Engineer: The target is serine hydroxymethyltransferase from Fusobacterium, possibly one domain of it. Target sequence: MKWKNKDNGGDIMIKDLKAQAEKAINEVNFRYSRGMKFFLEDLMAVQVCLNETNYSSFKGYLSNKLQNEKIAVPTWINGKKGFMKKY
The binder is a 91-residue minibinder, and it is the first incumbent. Starting sequence: MTKEEKARIIFGIIYPVFQLIDKGKDRKKAEKLALKAVERVRDGDKKLAKRIFKKIFKKFMKKKKKAKKLKSRKEKYEFYKEDILEVLEEE

Folding the sequences together gives this model.
Amino acid sequence: MKWKNKDNGGDIMIKDLKAQAEKAINEVNFRYSRGMKFFLEDLMAVQVCLNETNYSSFKGYLSNKLQNEKIAVPTWINGKKGFMKKY
Amino acid sequence: MTKEEKARIIFGIIYPVFQLIDKGKDRKKAEKLALKAVERVRDGDKKLAKRIFKKIFKKFMKKKKKAKKLKSRKEKYEFYKEDILEVLEEE
């Protein structure tokens, strides 16, 4: 009985990830002007504290969403992968 | 980076941590990540980042009841903007 929630957690987390990704996109558009660079870690502090989000899956989902919606592009910042606000 | 751009970024980093505390949620990991994010905005200066975080957090606490009546992130930012700019100029 201890493992049933783990099997279903992916579907619940996907719905939560979508909602949290939209909030993160709004933050990107609020905080950053075109050409400004940032790390996804700068956006994730609240998400981690909610304890309901798989950090790695959220990071991957947000990375894809930023690129697919043409909001930001991957860039290198002092040898570490980050993003640059495109639009 | 303009002072306005820094203020928006700093607000965006710190205000969500403040909201977690207001809701009684555990904030330690979020605070740690937020401090690193502020540190990056302030060129890696850890001591400066901690001072800025603490001062701005106090500003949020002082006016929180009025801020709660505002609906949008932008309205809350505009409400606190001058307090944030004041802290950034002192530091």
Where does it sit?

Analyst: On a surface built mostly from target helices. Binder helix 1 covers the stretch from F30 to M36: E5 hydrogen-bonds to S33 and touches M36, R8 hydrogen-bonds to the backbone of F30, I9 lies against R31, Y32 and M36, and F11 meets F30. The backbone of G12 hydrogen-bonds to R31. On binder helix 2, A37 contacts D42, while R40 covers F39 and forms a salt bridge with D42. On binder helix 4, R73 pairs with E27 and Y77 rests on F30. All of this is modelled: the structures and the binding effects are computed, not measured, and may be mistaken.

Engineer: Take K25M first. K25 is in a binder loop and has no steady contact with the target. What does methionine do there?

Analyst: The design ranks worse, so the incumbent stays. M25 does reach the target's L50, but that contact doesn't pay off in the prediction. Perhaps trading a charged side chain for a greasy one at an exposed loop costs more than it brings.

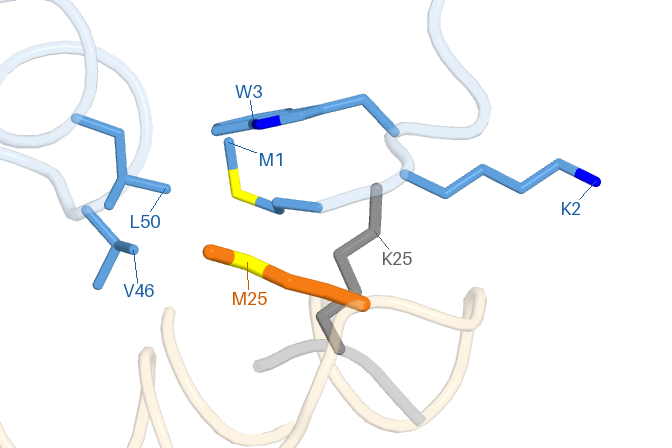
K25M, with the old side chain in gray, the new one in orange, and target residues M1, K2, W3, V46 and L50 in blue. Here and below, any dashes link polar atoms that lie close in one sampled model; the description keeps to bonds found in a majority of the models.

Engineer: Now K29R, on helix 2. The lysine only grazes the target's V48.

Analyst: The swap is predicted to be neutral, and the incumbent is kept. R29 grazes V48 just as the lysine did. Both side chains are long and positively charged, which probably explains why so little changes.

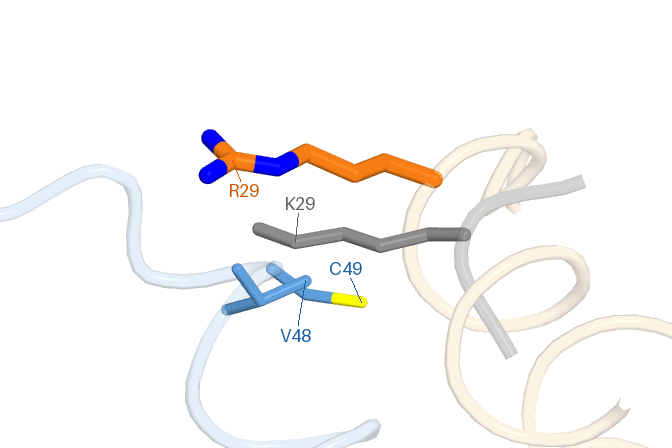
K29R, shown with target residues V48 and C49.

Engineer: The next design carries R40A. That arginine lies over F39 and forms the salt bridge with D42. What happens with alanine?

Analyst: The modelled interaction gets much weaker, and the incumbent stands. The model no longer places the binder with confidence, so there are no new contacts to read. The likely reason is charge: alanine cannot pair with the acidic D42, and it is too short to cover F39 as arginine does.

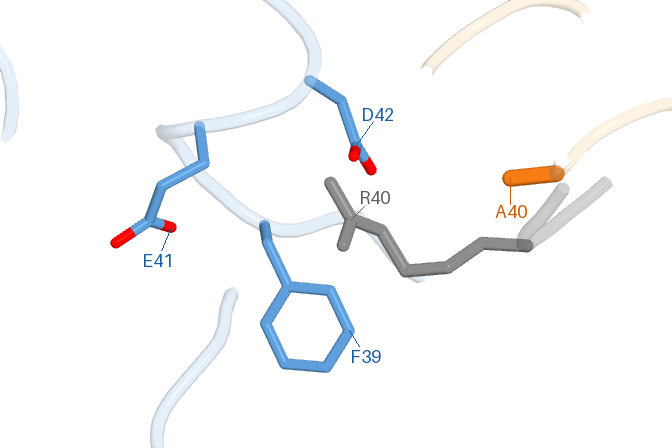
R40A, shown with target residues F39, E41 and D42.

Engineer: This design has three swaps together: T2S and D43G in loops, and F60L on helix 3. None of the old residues has a steady target contact.

Analyst: It is superior by the score and becomes the incumbent, with all three swaps carried forward. The new residues don't touch the target either, and E5 loses its hydrogen bond to S33. The contacts don't explain the gain, and nothing here tells the three swaps apart.

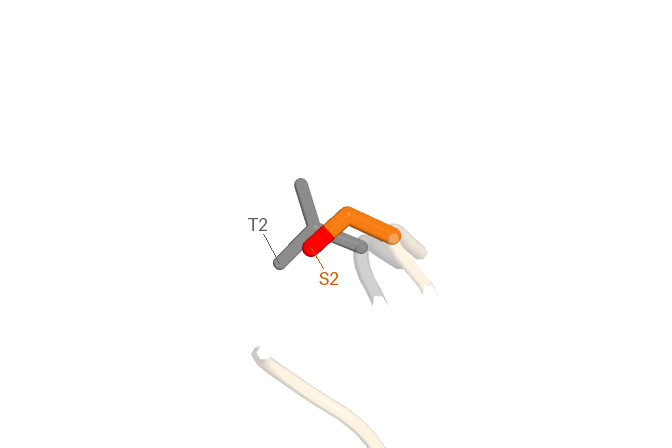
T2S, with no target residue close enough to be drawn.

Engineer: On that new incumbent, I9L. In its helix 1 position, the isoleucine contacts R31 and Y32.

Analyst: There is no real change in rank, so isoleucine stays. L9 keeps R31 and Y32 and also reaches M36. Elsewhere E5 regains its bond to S33 but leaves M36, and A30 and L33 lose contacts with C49 and A45. Leucine and isoleucine are equally greasy and the same size, which fits a neutral result.

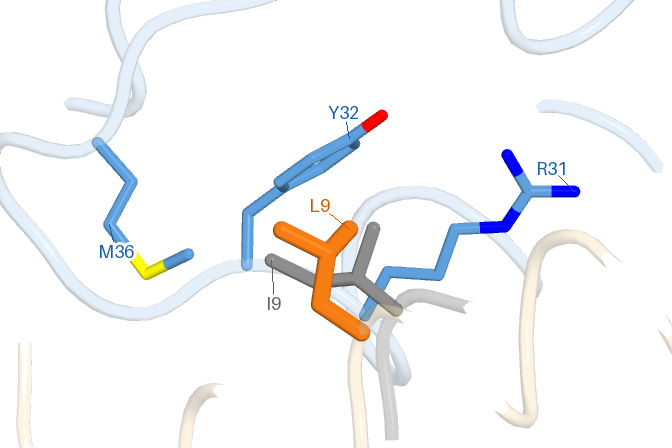
I9L, shown with target residues R31, Y32 and M36.

Engineer: L33M is next, on helix 2, where the leucine sits against A45 and V48.

Analyst: The modelled interface improves, and this design is the new incumbent. M33 holds A45 and V48 and adds E41. Methionine's longer, flexible side chain may simply reach more of the surface.

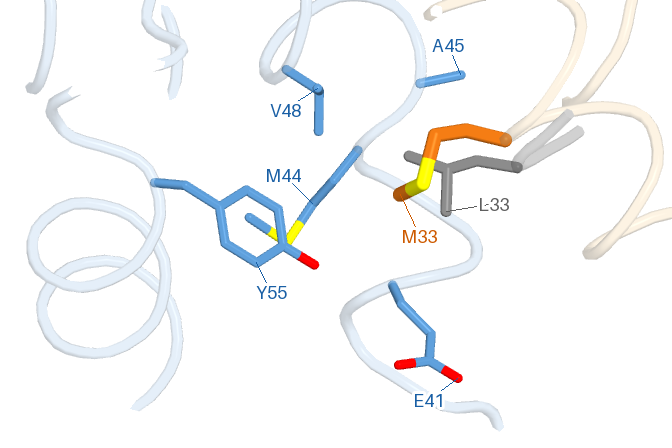
L33M, shown with target residues E41, M44, A45, V48 and Y55.

Engineer: Another triple: F11R, I13D and M33W. F11 rests on F30, I13 comes lightly near R31 and D42, and M33 covers E41, A45 and V48.

Analyst: The modelled interface deteriorates badly, and the incumbent holds. No trustworthy placement remains, so the new contacts are unknown. Two greasy residues become charged and a third becomes much bulkier, any of which could do harm. The blame can't be divided among them.

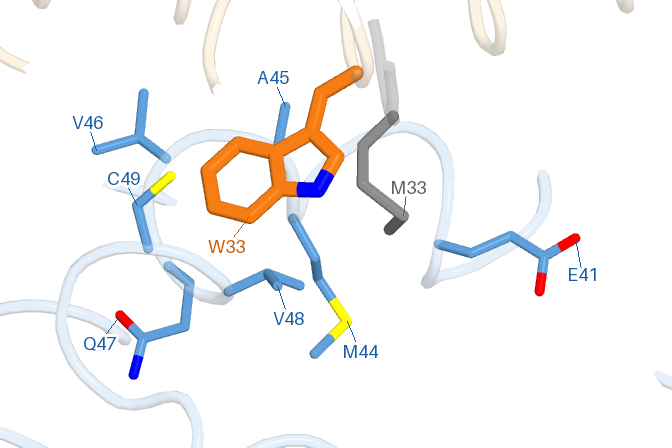
M33W, the variant laid onto the earlier design's pose, with target residues E41, M44, A45, V46, Q47, V48 and C49.

Engineer: Then R8M, I9F and F11M, all on helix 1. R8 hydrogen-bonds to the backbone of F30 and R31 and to S33, and also lies on F30. I9 touches R31 and Y32, and F11 touches F30.

Analyst: That combination is predicted to be strongly deleterious, and the incumbent is unchanged. Again the binder has no dependable position in the model. Methionine can't replace arginine's charge or its hydrogen bonds, which may be part of the problem, but the swaps come together and can't be separated.

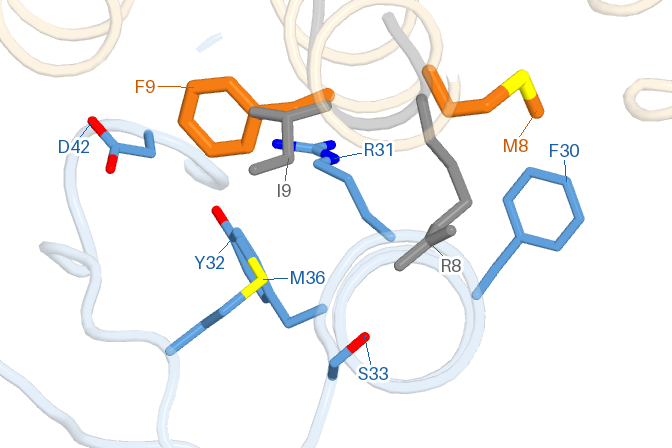
I9F and R8M, shown with target residues F30, R31, Y32, S33, M36 and D42.

Engineer: A smaller step: G12S. The glycine's backbone hydrogen-bonds to R31.

Analyst: This one ranks worse, so glycine remains in the incumbent. The backbone bond survives, and S12 gains contact with F30 and R31. K74 also moves onto F30, but F11 loses it. Glycine has no side chain, so even a small one may crowd this tight spot.

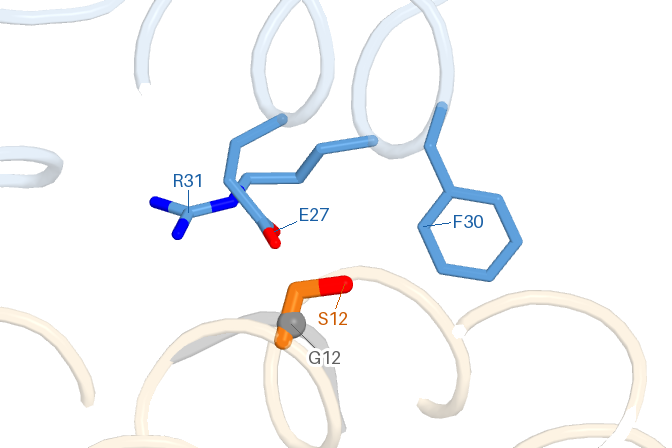
G12S, shown with target residues E27, F30 and R31.

Engineer: K74E reverses a charge on helix 4. K74 only brushes F30.

Analyst: The modelled interaction gets stronger, and K74E joins the incumbent. E74 brushes F30 in the same way, and R8 gives up its hydrogen bond to S33. The contacts don't account for the gain. The reversed charge is the obvious difference, but how it helps is unclear.

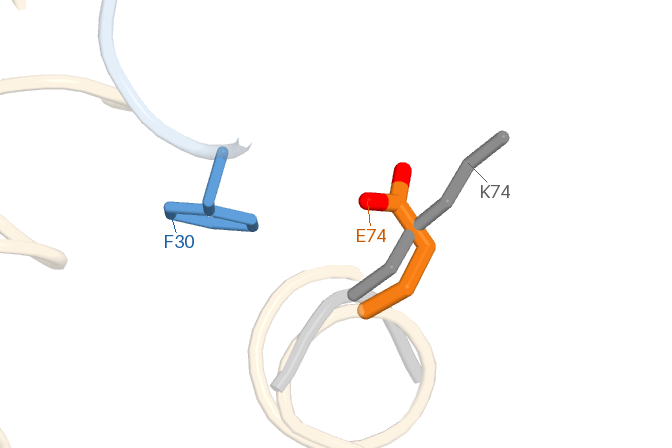
K74E, shown with target residue F30.

Engineer: Next, K23E, M33L and I84V together. K23 and I84 have no steady target contact, while M33 now covers E41, M44, A45, V48 and Y55.

Analyst: The score barely moves, and the incumbent stays as it is. L33 keeps only M44. L20 loses C49, K29 loses a salt bridge with E52, and A30 loses A45. E23 and V84 remain clear of the target. With that much contact gone, a neutral result isn't explained by the contacts.

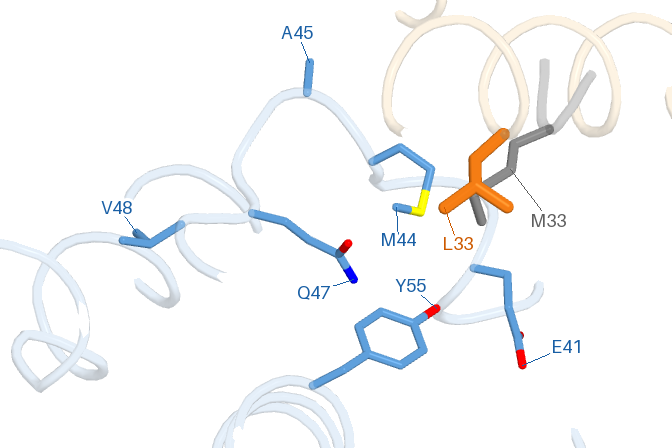
M33L, shown with target residues E41, M44, A45, Q47, V48 and Y55.

Engineer: And P16A, V17A and M33L? P16 lies lightly near E27 and V46, V17 near A45 and V46, and M33 has the broad contact you just described.

Analyst: By the score it is far inferior, and the incumbent is retained. The binder shifts on the target: A16 and L33 meet M44, L33 also meets Q47, and A17 only skims M44. L20 loses C49, and K29 loses V48 and E52. Smaller side chains may leave helix 1 less well seated, though this design can't say which swap matters.

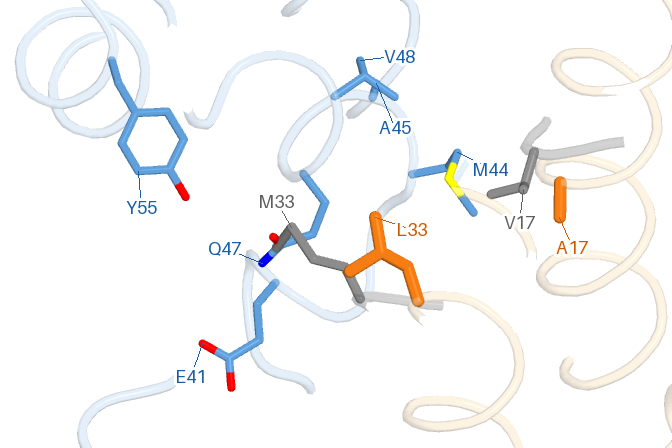
M33L and V17A, shown with target residues E41, M44, A45, Q47, V48 and Y55.

Engineer: Y80F, on helix 4, changes a tyrosine with no steady target contact.

Analyst: It is predicted to be neutral, and tyrosine stays. F80 doesn't touch the target either. The swap removes one hydroxyl group away from the interface, so a small effect is unsurprising.

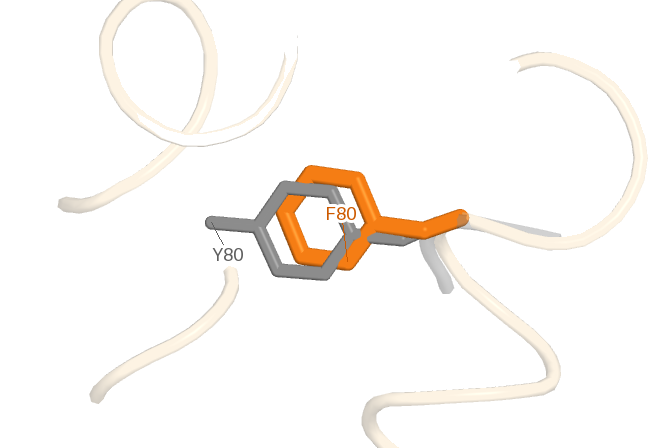
Y80F, with no target residue close enough to be drawn.

Engineer: Now I9L, F11L and R73N. I9 contacts R31 and Y32, F11 contacts F30, and R73 pairs with E27 while lying on F30.

Analyst: The design ranks far worse, leaving the incumbent in place. L9 and L11 keep their predecessors' partners and N73 still touches F30, but the salt bridge to E27 is gone and the binder shifts. I13 moves onto R31, P16 and V17 onto M44, while E5, L20 and K29 lose M36, C49 and V48. Uncharged asparagine can't pair with E27, a plausible cause. I9L alone was neutral in an earlier incumbent, but F11L may also contribute.

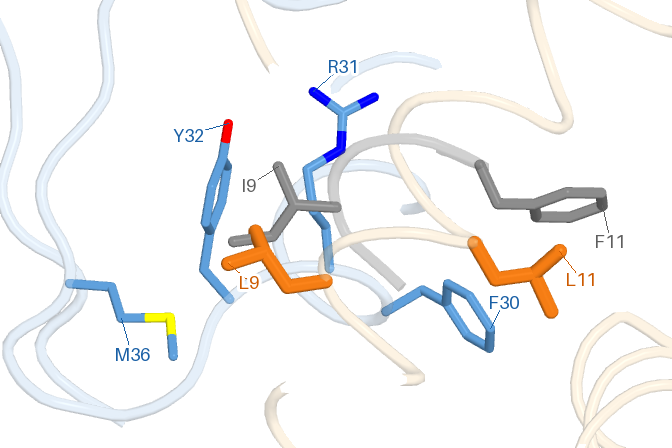
I9L and F11L, shown with target residues F30, R31, Y32 and M36.

Engineer: E5D, then. E5 is near the start of helix 1, against M36.

Analyst: The rank is about the same, so glutamate stays. D5 still touches M36, and R8 picks up R31. The acid is one carbon shorter with the same charge, which is consistent with so mild an effect.

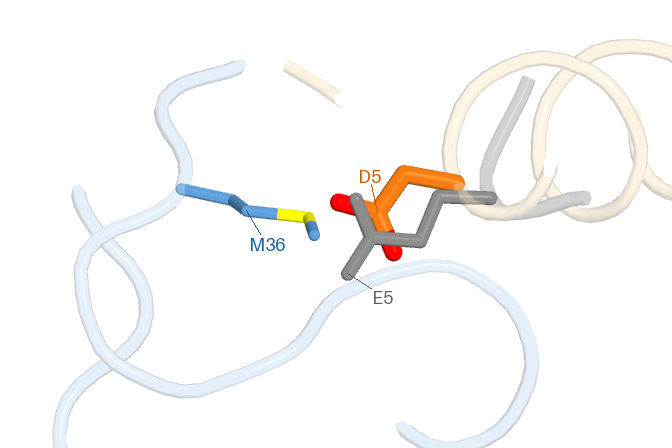
E5D, shown with target residue M36.

Engineer: What about M33L by itself, with the methionine still covering E41, M44, A45, V48 and Y55?

Analyst: Predicted to be neutral, so methionine is kept. L33 holds M44, A45 and V48 but drops E41 and Y55. The greasy core of the contact survives, which may be what counts. The reverse swap ranked better in an earlier incumbent, so methionine's edge looks uncertain here.

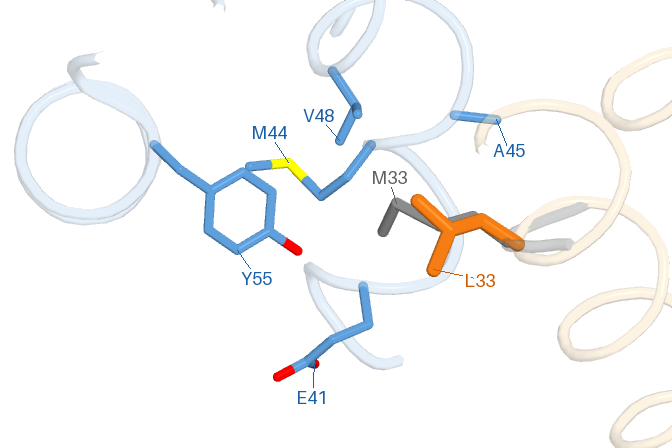
M33L, shown with target residues E41, M44, A45, V48 and Y55.

Engineer: A helix 1 and helix 4 combination: G12N, L20F and R73L. G12 has its backbone bond to R31, L20 sits on V46 and C49, and R73 pairs with E27 and covers F30.

Analyst: The modelled interaction gets far weaker, and the incumbent survives. The model can't settle on a binding position. Leucine at 73 has no charge for E27, while the residues at 12 and 20 are larger than before. Each is a reasonable suspect, and none is isolated.

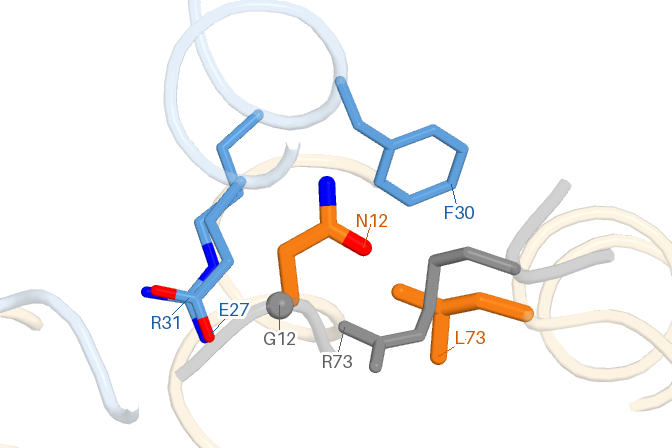
G12N and R73L, shown with target residues E27, F30 and R31.

Engineer: V17A alone? The valine sits lightly near A45 and V46.

Analyst: It is inferior by the score, so valine stays. A17 only skims M44. I9 gains M36, K29 hydrogen-bonds to the backbone of Q47 and M33 gains Q47, but L20 loses C49, K29 loses its salt bridge with E52 and A30 loses A45. Alanine is smaller than valine and probably fills the space less well.

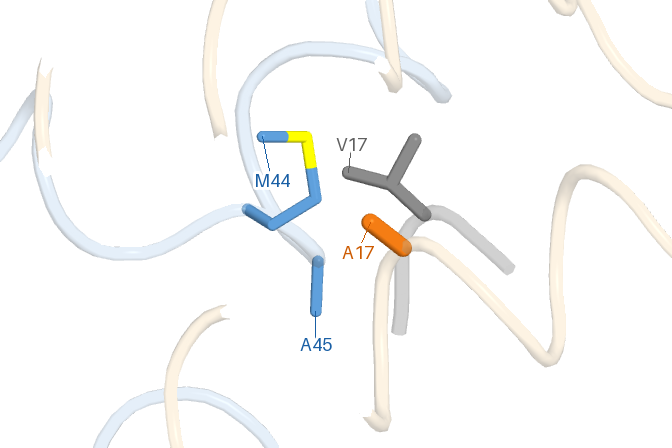
V17A, shown with target residues M44 and A45.

Engineer: And R40S, at the arginine that covers F39 and pairs with D42?

Analyst: The swap is predicted to be highly deleterious, and the incumbent stands. The binder adopts a different pose in which S40 has no steady target contact. Serine is polar but short and uncharged, so like alanine it can't replace the salt bridge.

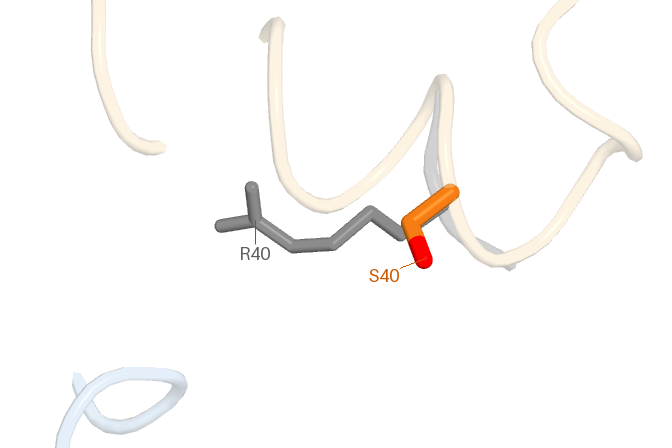
R40S, the old binder laid onto the new pose, with no target residue close enough to be drawn.

Engineer: Which design is best overall, then?

Analyst: The incumbent: the start plus T2S, D43G, F60L, L33M and K74E. It ranks far better than the start, and its modelled interface is confident. Final sequence: MSKEEKARIIFGIIYPVFQLIDKGKDRKKAEKMALKAVERVRGGDKKLAKRIFKKIFKKLMKKKKKAKKLKSREEKYEFYKEDILEVLEEE

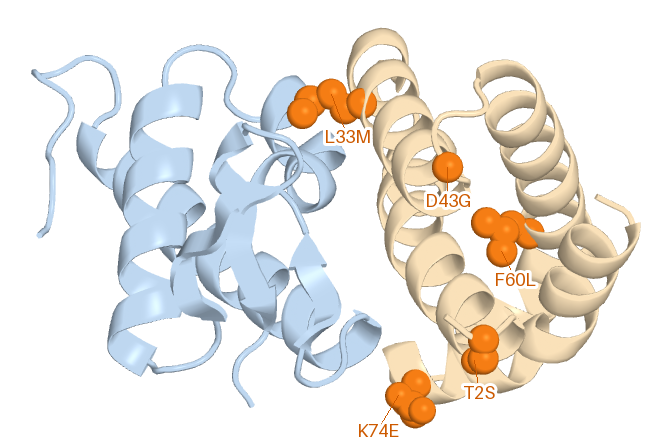
The whole final complex, with the target in pale blue, the binder in pale orange, and the side chains that differ from the start as orange spheres.

Engineer: What does this target want from a binder?

Analyst: The predictions favor a positive charge at each edge of the site. At binder position 40, arginine pairs with D42 and covers F39; alanine and serine each do great harm on their own. Lysine is untested there. R73 pairs with E27, and designs without it fare badly, though always alongside other swaps.

Between those charges, the predictions favor greasy side chains of fitting size. I9 faces R31 and Y32, and leucine serves about as well. F11 meets F30, but it changes only in combinations, so its own weight is unknown. Valine is preferred to alanine at 17. L20 rests on V46 and C49, and position 33 covers A45 and V48, where methionine and leucine are both workable. Position 12 favors glycine, since even serine ranks worse.

At position 5, against M36, either acid is tolerated. K29, which reaches V48 and E52 in the final model, could be arginine in an early incumbent with little change.

What to avoid is losing R40's charge, adding bulk at G12, trimming V17, or placing a greasy residue at loop position 25, even though it finds L50. Some gains remain unexplained: K74E, and the trio T2S, D43G and F60L, which never touches the target. Contacts are a useful guide here, but not a complete one.